# Reviewing a minibinder against 3-hydroxylacyl-ACP dehydratase

The target is 3-hydroxylacyl-ACP dehydratase from Gammaproteobacteria.

Target sequence: MLIGRVEIERLIPHSGSMCLLDSVLQWDDDSITCSTASHRREDNPFYTNEELDSVALVEYGAQAAAVHAGLIQQGMGEGGTAYIGAVKNLQIHEATVDTAIDSLKIEARCILNNIDGAIYQIDCGATDRTIITARVVLVLAD

Starting binder sequence: MKVLLIKKIGDTIFVLFQDEDTGDIYNIAINIKDKEKYIKAIEVVRKARKNGKSEEELMKENFIAYMLWDLSDENLDQILKLFEE

Backbone model:
């Protein structure tokens, strides 16, 4: 069953224009795939001069990872916030996010998940191509 | 590895660096409120290097230390100095 924006906003501490994801397409114990068109919306908080820098997709991937962590660890959230402590091996294939793309595909694969944080591999782009990849280290703030 | 920035801005030390061979970008954000965790993690990194431990082994043991793995000893010393300001 498709998980929509209302449920996503319950799983992460972001709402409104700061919730960058529209839906979860699929997930299992190891990974999640999310979809969004927020790169095309004028209230996107990452727009600068009518462009969306592809580095912003790191935050998209981090939100997908946070959603995944919430889905596999239901009941872990005492309202704690995770933040990006590190980005490793960020590879940028396209400098900006093309607004002609109908929908972004945001994939996150869990490498390690502990009570204090998690490590995810992210792949963000269009359905048929990668715009960025990176490994993100998420740290849980108490 | 080429360090582009190590700087304290407010309560956060930002580290930005790039692998010259691959072009891969690395970014680390260190909250000064957590300095004891990072001082400990720096010790773990240095010990792991002396003992020939792999990055993958370190990742499984201490992911804060894993965050710092790619920094040289000189860069780690710069971070320690920024904690003392």
């Amino acid at each position: 069953m498709l998980i929509g924006r209302v449920e996503i906003e319950r799983l992460i501490p972001h709402s409104g224009s700061m919730c960058l994801l529209d839906s979860v397409l699929q997930w299992d114990d190891d990974s999640i795939t999310c979809s969004t068109a927020s790169h095309r919306r004028e209230d996107n908080p990452f727009y600068t001069n009518e462009e969306l820098d592809s580095v912003a997709l790191v935050e998209y991937g981090a939100q997908a990872a946070a959603v995944h962590a919430g889905l596999i660890q239901q009941g872990m959230g005492e309202g704690g916030t995770a933040y990006i402590g590190a980005v490793k091996n960020l590879q940028i294939h396209e400098a900006t996010v093309d607004t002609a793309i109908d929908s972004l595909k945001i994939e996150a694969r869990c490498i390690l998940n502990n009570i204090d944080g998690a490590i995810y591999q992210i792949d963000c782009g269009a359905t048929d191509r990668t715009i960025i990849t990176a490994r993100v280290v998420l740290v849980l703030a108490d | 590895m080429k360090v582009l920035l190590i700087k304290k801005i407010g309560d956060t030390i930002f580290v930005l660096f790039q692998d010259e061979d691959t072009g891969d970008i690395y970014n680390i954000a260190i909250n000064i409120k957590d300095k004891e965790k990072y001082i400990k993690a720096i010790e773990v990194v240095r010990k792991a290097r002396k003992n020939g431990k792999s990055e993958e082994e370190l990742m499984k043991e201490n992911f804060i230390a894993y965050m710092l793995w790619d920094l040289s000893d000189e860069n780690l010393d710069q971070i320690l100095k920024l904690f003392e300001e």

All structures and binding effects here are computational predictions, and none comes from an experiment.

## The pairing strand and the adjoining helix

The Y26S swap is predicted to be damaging relative to the reference, the best design so far, which here is the starting binder. On the binder's third strand, Tyr26 lies against target Lys88 and Asn89 and hydrogen-bonds to Asn89. Serine bonds to that residue's backbone but loses the packing. Nearby, binder Asp24 gives up its hydrogen bonds and Ile25 leaves target Leu90. New contacts form at target Val87 and Tyr83, but apparently cannot make up for the missing ring.

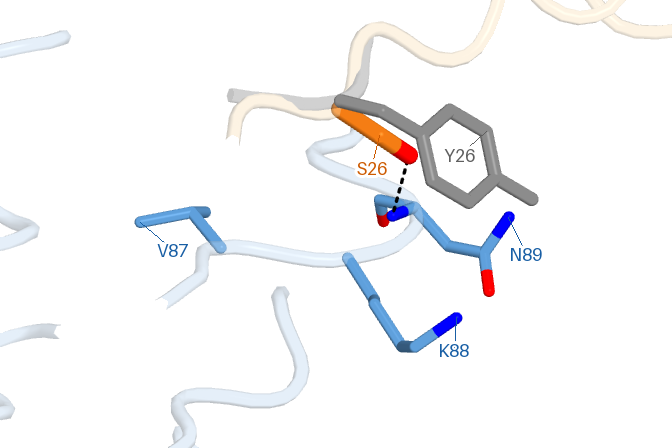
Y26S beside target Val87, Lys88 and Asn89, with the old side chain gray, the new one orange and target residues blue. The close-ups each come from a single predicted structure, whose polar contacts are dashed; the text goes by what most predictions agree on, which may be fewer bonds.

Combining N27I and M67F is also predicted to be damaging. Ile27 keeps the strand's backbone bond to target Val87 and adds side-chain packing there. On the binder's third helix, Phe67 covers target Gly85, Ala86 and Val137 as methionine does, and reaches Val139 too. These added contacts do not explain the setback, which cannot be assigned to either swap.

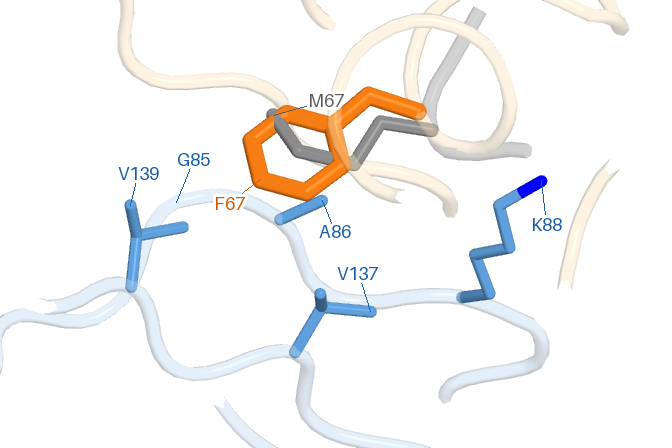
M67F with target Gly85, Ala86, Lys88, Val137 and Val139.

For D34N with Y66V, the prediction is severe damage, and the variant cannot be placed reliably on the target. In the reference, the binder's loop residue Asp34 only grazes target Tyr83. Tyr66, on the third helix, is far more involved: it packs against target Lys88, Ile119, Arg135 and Val137, hydrogen-bonds to Arg135, and bonds to Lys88 through its own backbone. A short valine could hardly span that surface, making it the likelier cause, though the swaps are not separated.

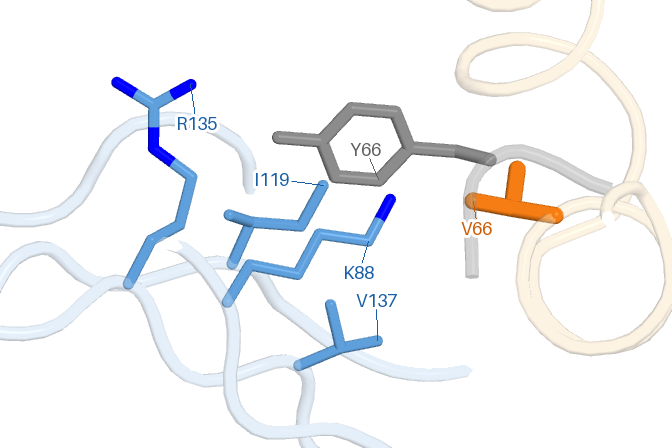
Y66V with target Lys88, Ile119, Arg135 and Val137.

Y26F is predicted to be tolerated, with no clear gain, so the reference stays. Phenylalanine still rests on target Lys88 and Asn89. The hydrogen bond from position 26 disappears, while binder Ile25 gains a backbone bond to Asn89. Together with the serine result, this suggests that the ring matters more here than the hydroxyl.

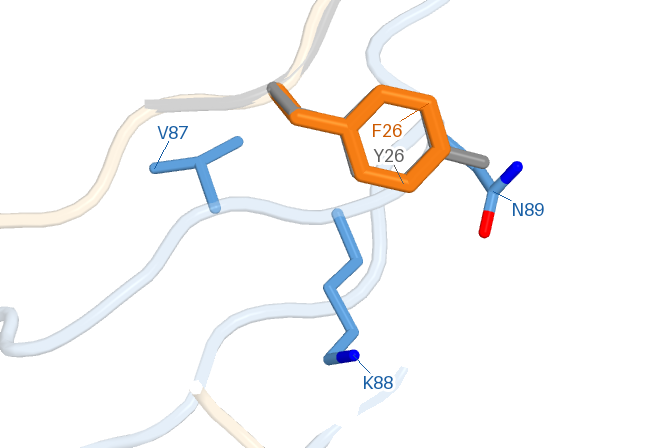
Y26F with target Val87, Lys88 and Asn89.

## The helix face at positions 63, 66 and 67

The same chemical change on the helix, Y66F, is predicted to be severely damaging and leaves no trustworthy binding pose. Phenylalanine retains the ring that could cover target Ile119 and Val137, but has no hydroxyl to offer Arg135. Since this swap comes alone, it points to the hydroxyl as important, probably because it fixes the ring against a polar partner at the edge of a nonpolar patch.

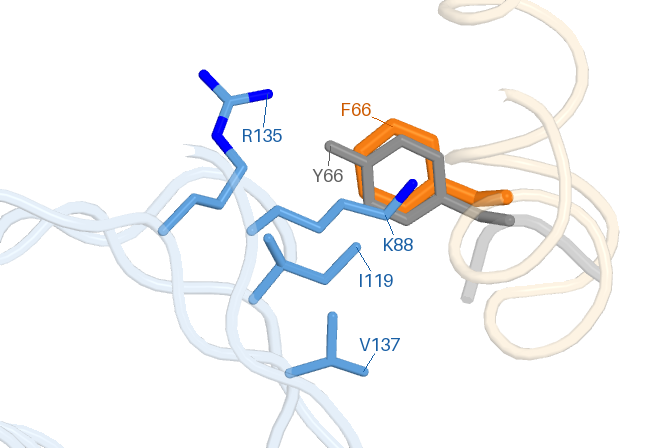
Y66F laid onto the earlier design's pose, with target Lys88, Ile119, Arg135 and Val137.

Enlarging a nearby helix residue through F63W is predicted to be highly damaging. Binder Phe63 sits against target Asp116, Gly117 and Val137. Tryptophan keeps these, extends to Asn114 and Val139, and hydrogen-bonds to Asp116, which also gains a salt bridge from binder Lys37. Over on the strand, binder Asp24 loses its hold on target Asn89 and Gln91. The bulky indole may shift how the whole binder sits, although the contacts alone do not account for so large a penalty.

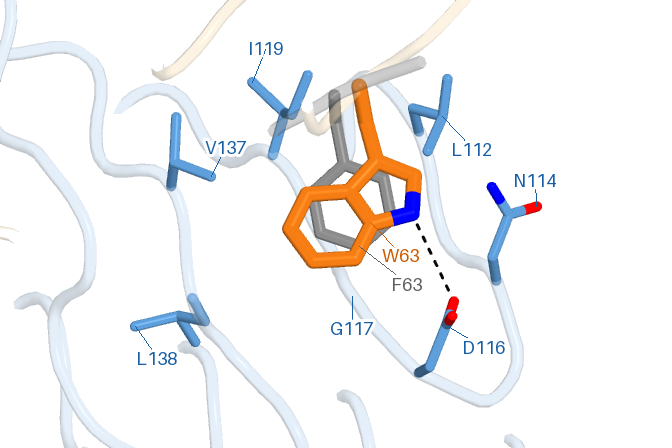
F63W with target Leu112, Asn114, Asp116, Gly117, Ile119, Val137 and Leu138.

A variant carrying F63Y and M67L is predicted to be severely damaging as well, with no dependable pose. Both original side chains meet target Val137. Tyrosine lengthens one and adds a polar tip, while leucine replaces the other's flexible chain with a shorter, branched one. Either could disturb the fit against this shared patch.

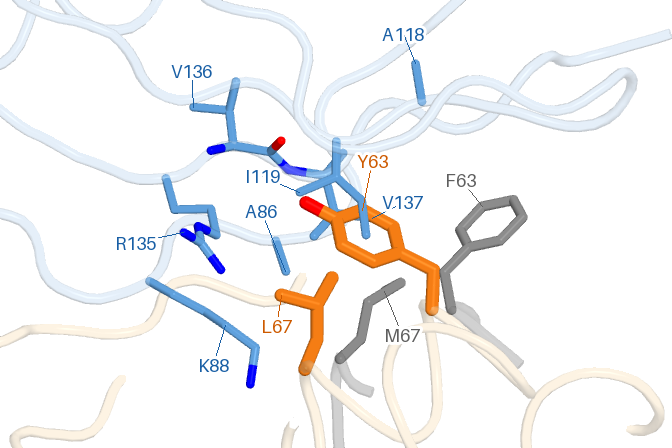
F63Y and M67L laid onto the earlier design's pose, with target Ala86, Lys88, Ala118, Ile119, Arg135, Val136 and Val137.

## The strand, its following loop and the helix

Together, D24P and I25M are predicted to be damaging. At the start of the pairing strand, Asp24 packs against and hydrogen-bonds to target Asn89 and Gln91, whereas proline only rests on Asn89. Met25 preserves isoleucine's backbone bond and packing with target Leu90 and adds a backbone bond to Asn89. Binder Tyr26 loses its hydrogen bond, and Asp34 gains one to target Tyr83. Proline's rigid backbone may suit the strand poorly, but methionine could share the blame.

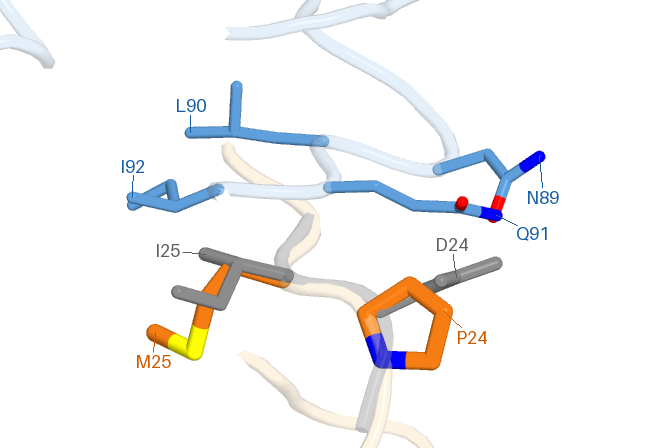
D24P and I25M with target Asn89, Leu90, Gln91 and Ile92.

Pairing I25Y with Y66Q is predicted to be very damaging, and no reliable complex emerges. Tyrosine puts a large ring where binder Ile25 fits against target Leu90. Glutamine at 66 can form hydrogen bonds but lacks the flat surface that covers target Ile119 and Val137. That might mean polarity alone is insufficient, though the strand swap clouds the inference.

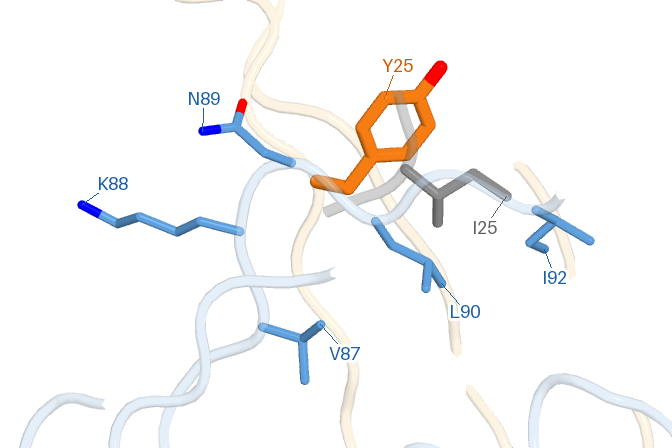
I25Y with target Val87, Lys88, Asn89, Leu90 and Ile92.

Severe damage is predicted for D34I with Y38F, whose position on the target is left unresolved. Binder Asp34 in the loop and Tyr38 on the first helix make only glancing contact with target Tyr83, which does not explain an effect this large. Both swaps remove polar groups, so they may upset the binder's own local structure.

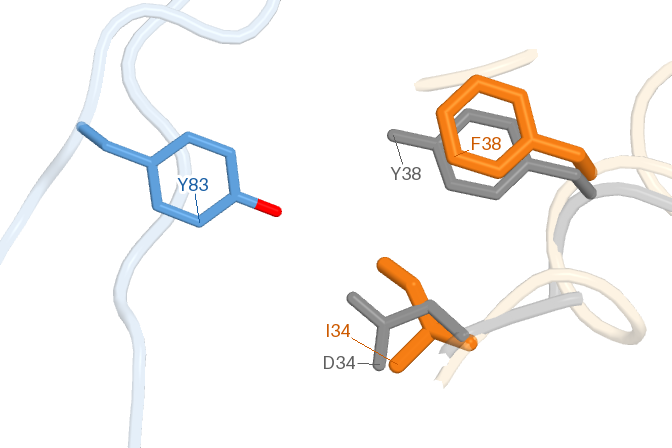
D34I and Y38F laid onto the earlier design's pose, with target Tyr83.

Y26E alongside Y66F is predicted to be severely damaging, again without a credible pose. Glutamate removes the ring lying on target Lys88 and Asn89, though its charge could in principle complement the lysine. Y66F is enough by itself to produce this outcome, so the variant shows only that glutamate offers no rescue.

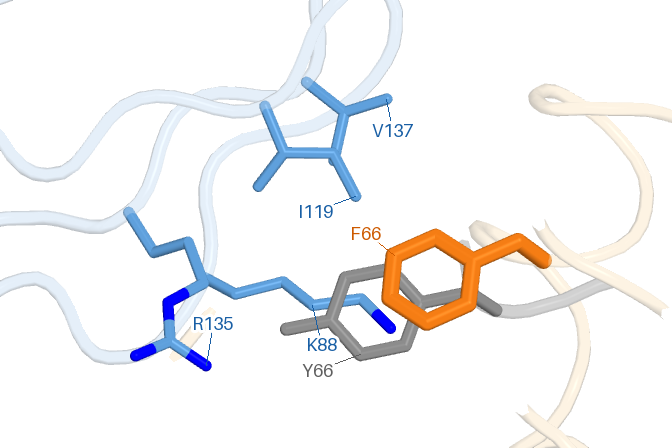
Y66F with target Lys88, Ile119, Arg135 and Val137.

## The patches around target Val137 and Tyr83

The F63L swap is predicted to be advantageous, and this variant becomes the reference. Leucine keeps phenylalanine's contacts with target Gly117 and Val137, leaves Asp116 and picks up Ala118. Given the tryptophan result, a compact nonpolar side chain seems to let the helix settle better against these small target residues.

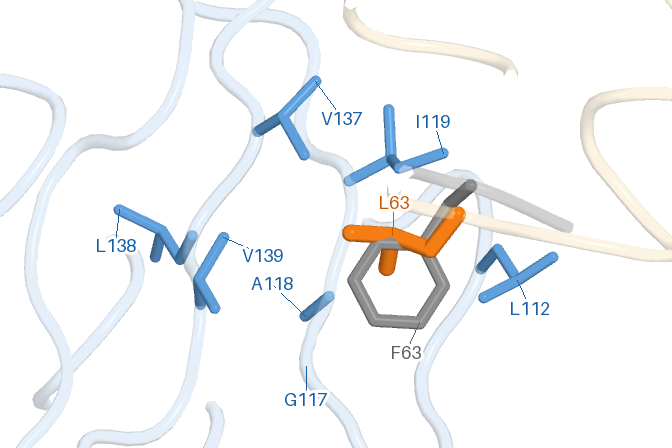
F63L with target Leu112, Gly117, Ala118, Ile119, Val137, Leu138 and Val139.

On this new reference, D24E with M67D is predicted to be severely damaging and yields no convincing pose. Glutamate keeps the charge beside target Asn89 and Gln91 while lengthening the side chain. Aspartate is the more drastic change, since binder Met67 now covers target Gly85, Ala86, Val137 and Val139. Burying a charge on that nonpolar surface is the probable problem, though it is not tested alone.

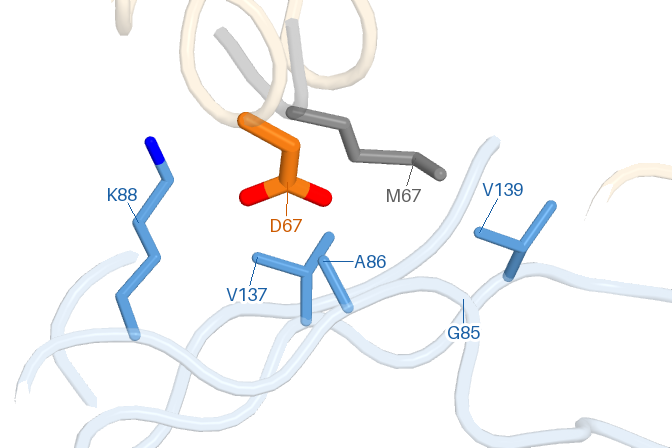
M67D laid onto the earlier design's pose, with target Gly85, Ala86, Lys88, Val137 and Val139.

D34E is predicted to be tolerated, performing about as well as the reference, and is not carried forward. Like aspartate, glutamate sits near the similarly charged target Asp142. It gains a hydrogen bond to target Tyr83, while binder Lys37 loses its salt bridge with Asp142. The gain and loss may roughly cancel.

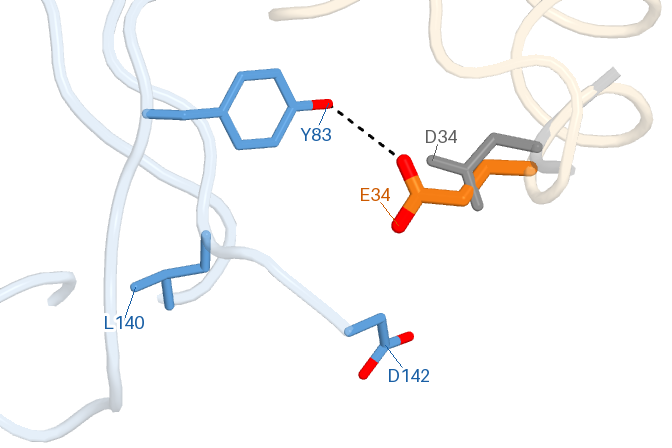
D34E with target Tyr83, Leu140 and Asp142.

With Y66T and M67F, the predicted effect is severely damaging, and the binder has no well-defined placement. Threonine has a hydroxyl, but probably holds it too close to the helix to reach target Arg135, and it lacks tyrosine's ring. Phe67 adds bulk beside target Ala86 and Val137. Both variants containing M67F fare poorly, yet neither isolates it.

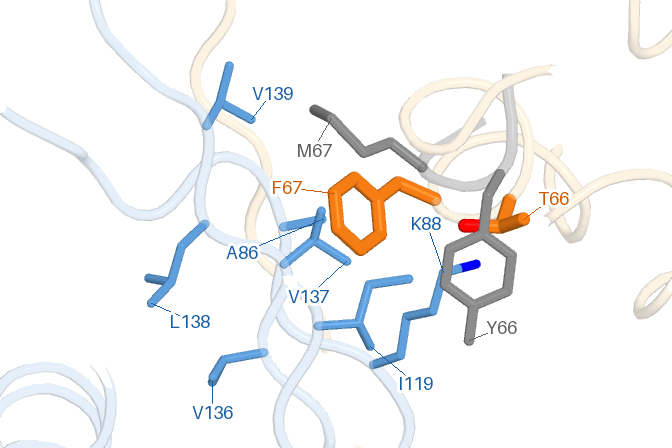
Y66T and M67F laid onto the earlier design's pose, with target Ala86, Lys88, Ile119, Val136, Val137, Leu138 and Val139.

## Both ends of the pairing strand

N27V together with N31P is predicted to be advantageous, and both swaps join F63L in the reference. Val27 keeps asparagine's backbone bond to target Val87. At the strand's end, Asn31 has no consistent target contact, whereas Pro31 packs against target Tyr83, and binder Tyr38 now hydrogen-bonds to that tyrosine. Binder Leu63 and Ile64 lose contact with target Ala118 and Val139, respectively. Valine's preference for strands and proline's fit against an aromatic ring could each help, and their contributions cannot be separated.

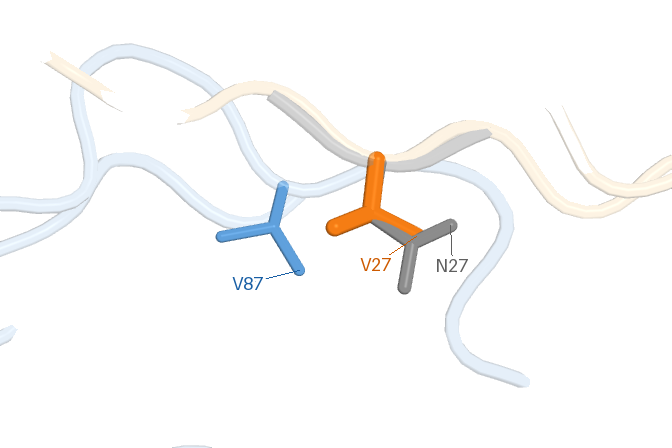
N27V with target Val87.

Removing a side chain through D24G is predicted to be tolerated, leaving the reference unchanged. Glycine only brushes target Asn89, Leu90 and Gln91, so aspartate's hydrogen bonds and packing are gone. Binder Tyr26 also loses its bond to Asn89, while Ile25 gains a backbone bond there. The Asp24 contacts thus appear dispensable, and their loss is unlikely to be the main reason earlier variants suffer.

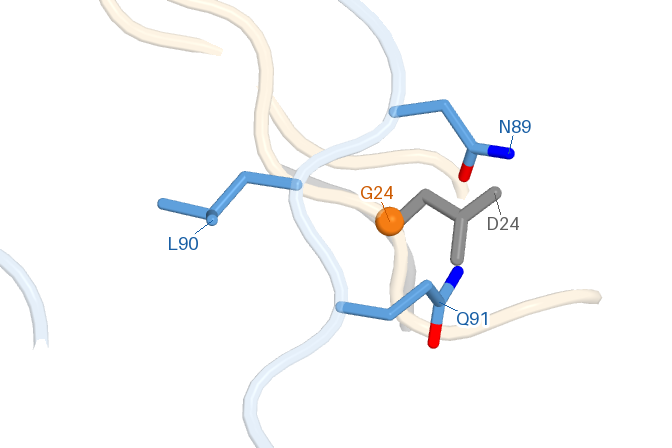
D24G with target Asn89, Leu90 and Gln91.

## What the target favors

The best design carries N27V, N31P and F63L. It is predicted to be far better than the starting binder, with a confidently modelled interface.

Final binder sequence: MKVLLIKKIGDTIFVLFQDEDTGDIYVIAIPIKDKEKYIKAIEVVRKARKNGKSEEELMKENLIAYMLWDLSDENLDQILKLFEE

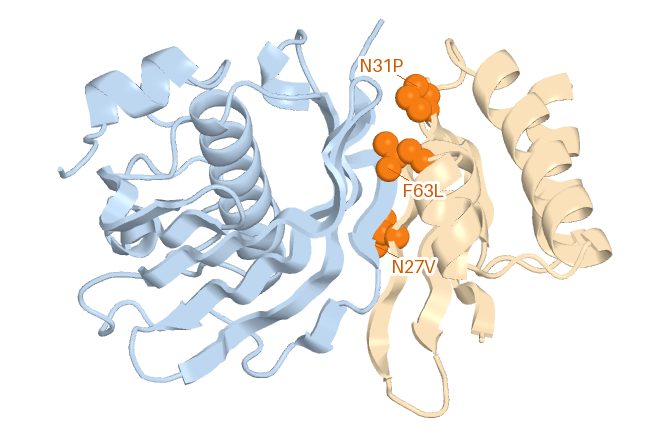
The whole final complex, with the target pale blue, the binder pale orange and side chains that differ from the start as orange spheres.

The predictions favor a binder strand that pairs with the target's backbone, with binder Ile25, Val27 and Ala29 bonding to target Leu90, Val87 and Gly85. Position 26 does best with an aromatic ring over target Lys88 and Asn89, with or without a hydroxyl, while position 24 can do without a side chain. Val27 and Pro31 are favored as a pair, with Pro31 and Tyr38 engaging target Tyr83. Either acidic residue serves at 34.

On the helix, the predictions favor tyrosine at 66, its ring on target Lys88, Ile119 and Val137 and its hydroxyl available to Arg135. Every variant replacing it loses a reliable pose. Position 63 prefers compact leucine against target Gly117, Ile119 and Val137. Methionine remains the safest choice at 67, although its alternatives appear only in combinations. Binder Met59 on target Ile111 and Ile119, and the salt bridges from binder Glu55 and Asp70 to target Lys88, persist but are untested.

The predictions argue against serine at 26, tryptophan at 63 and even phenylalanine at 66. More tentatively, they discourage a charge at 67, proline at 24, and removing the polar groups at 34 and 38 together.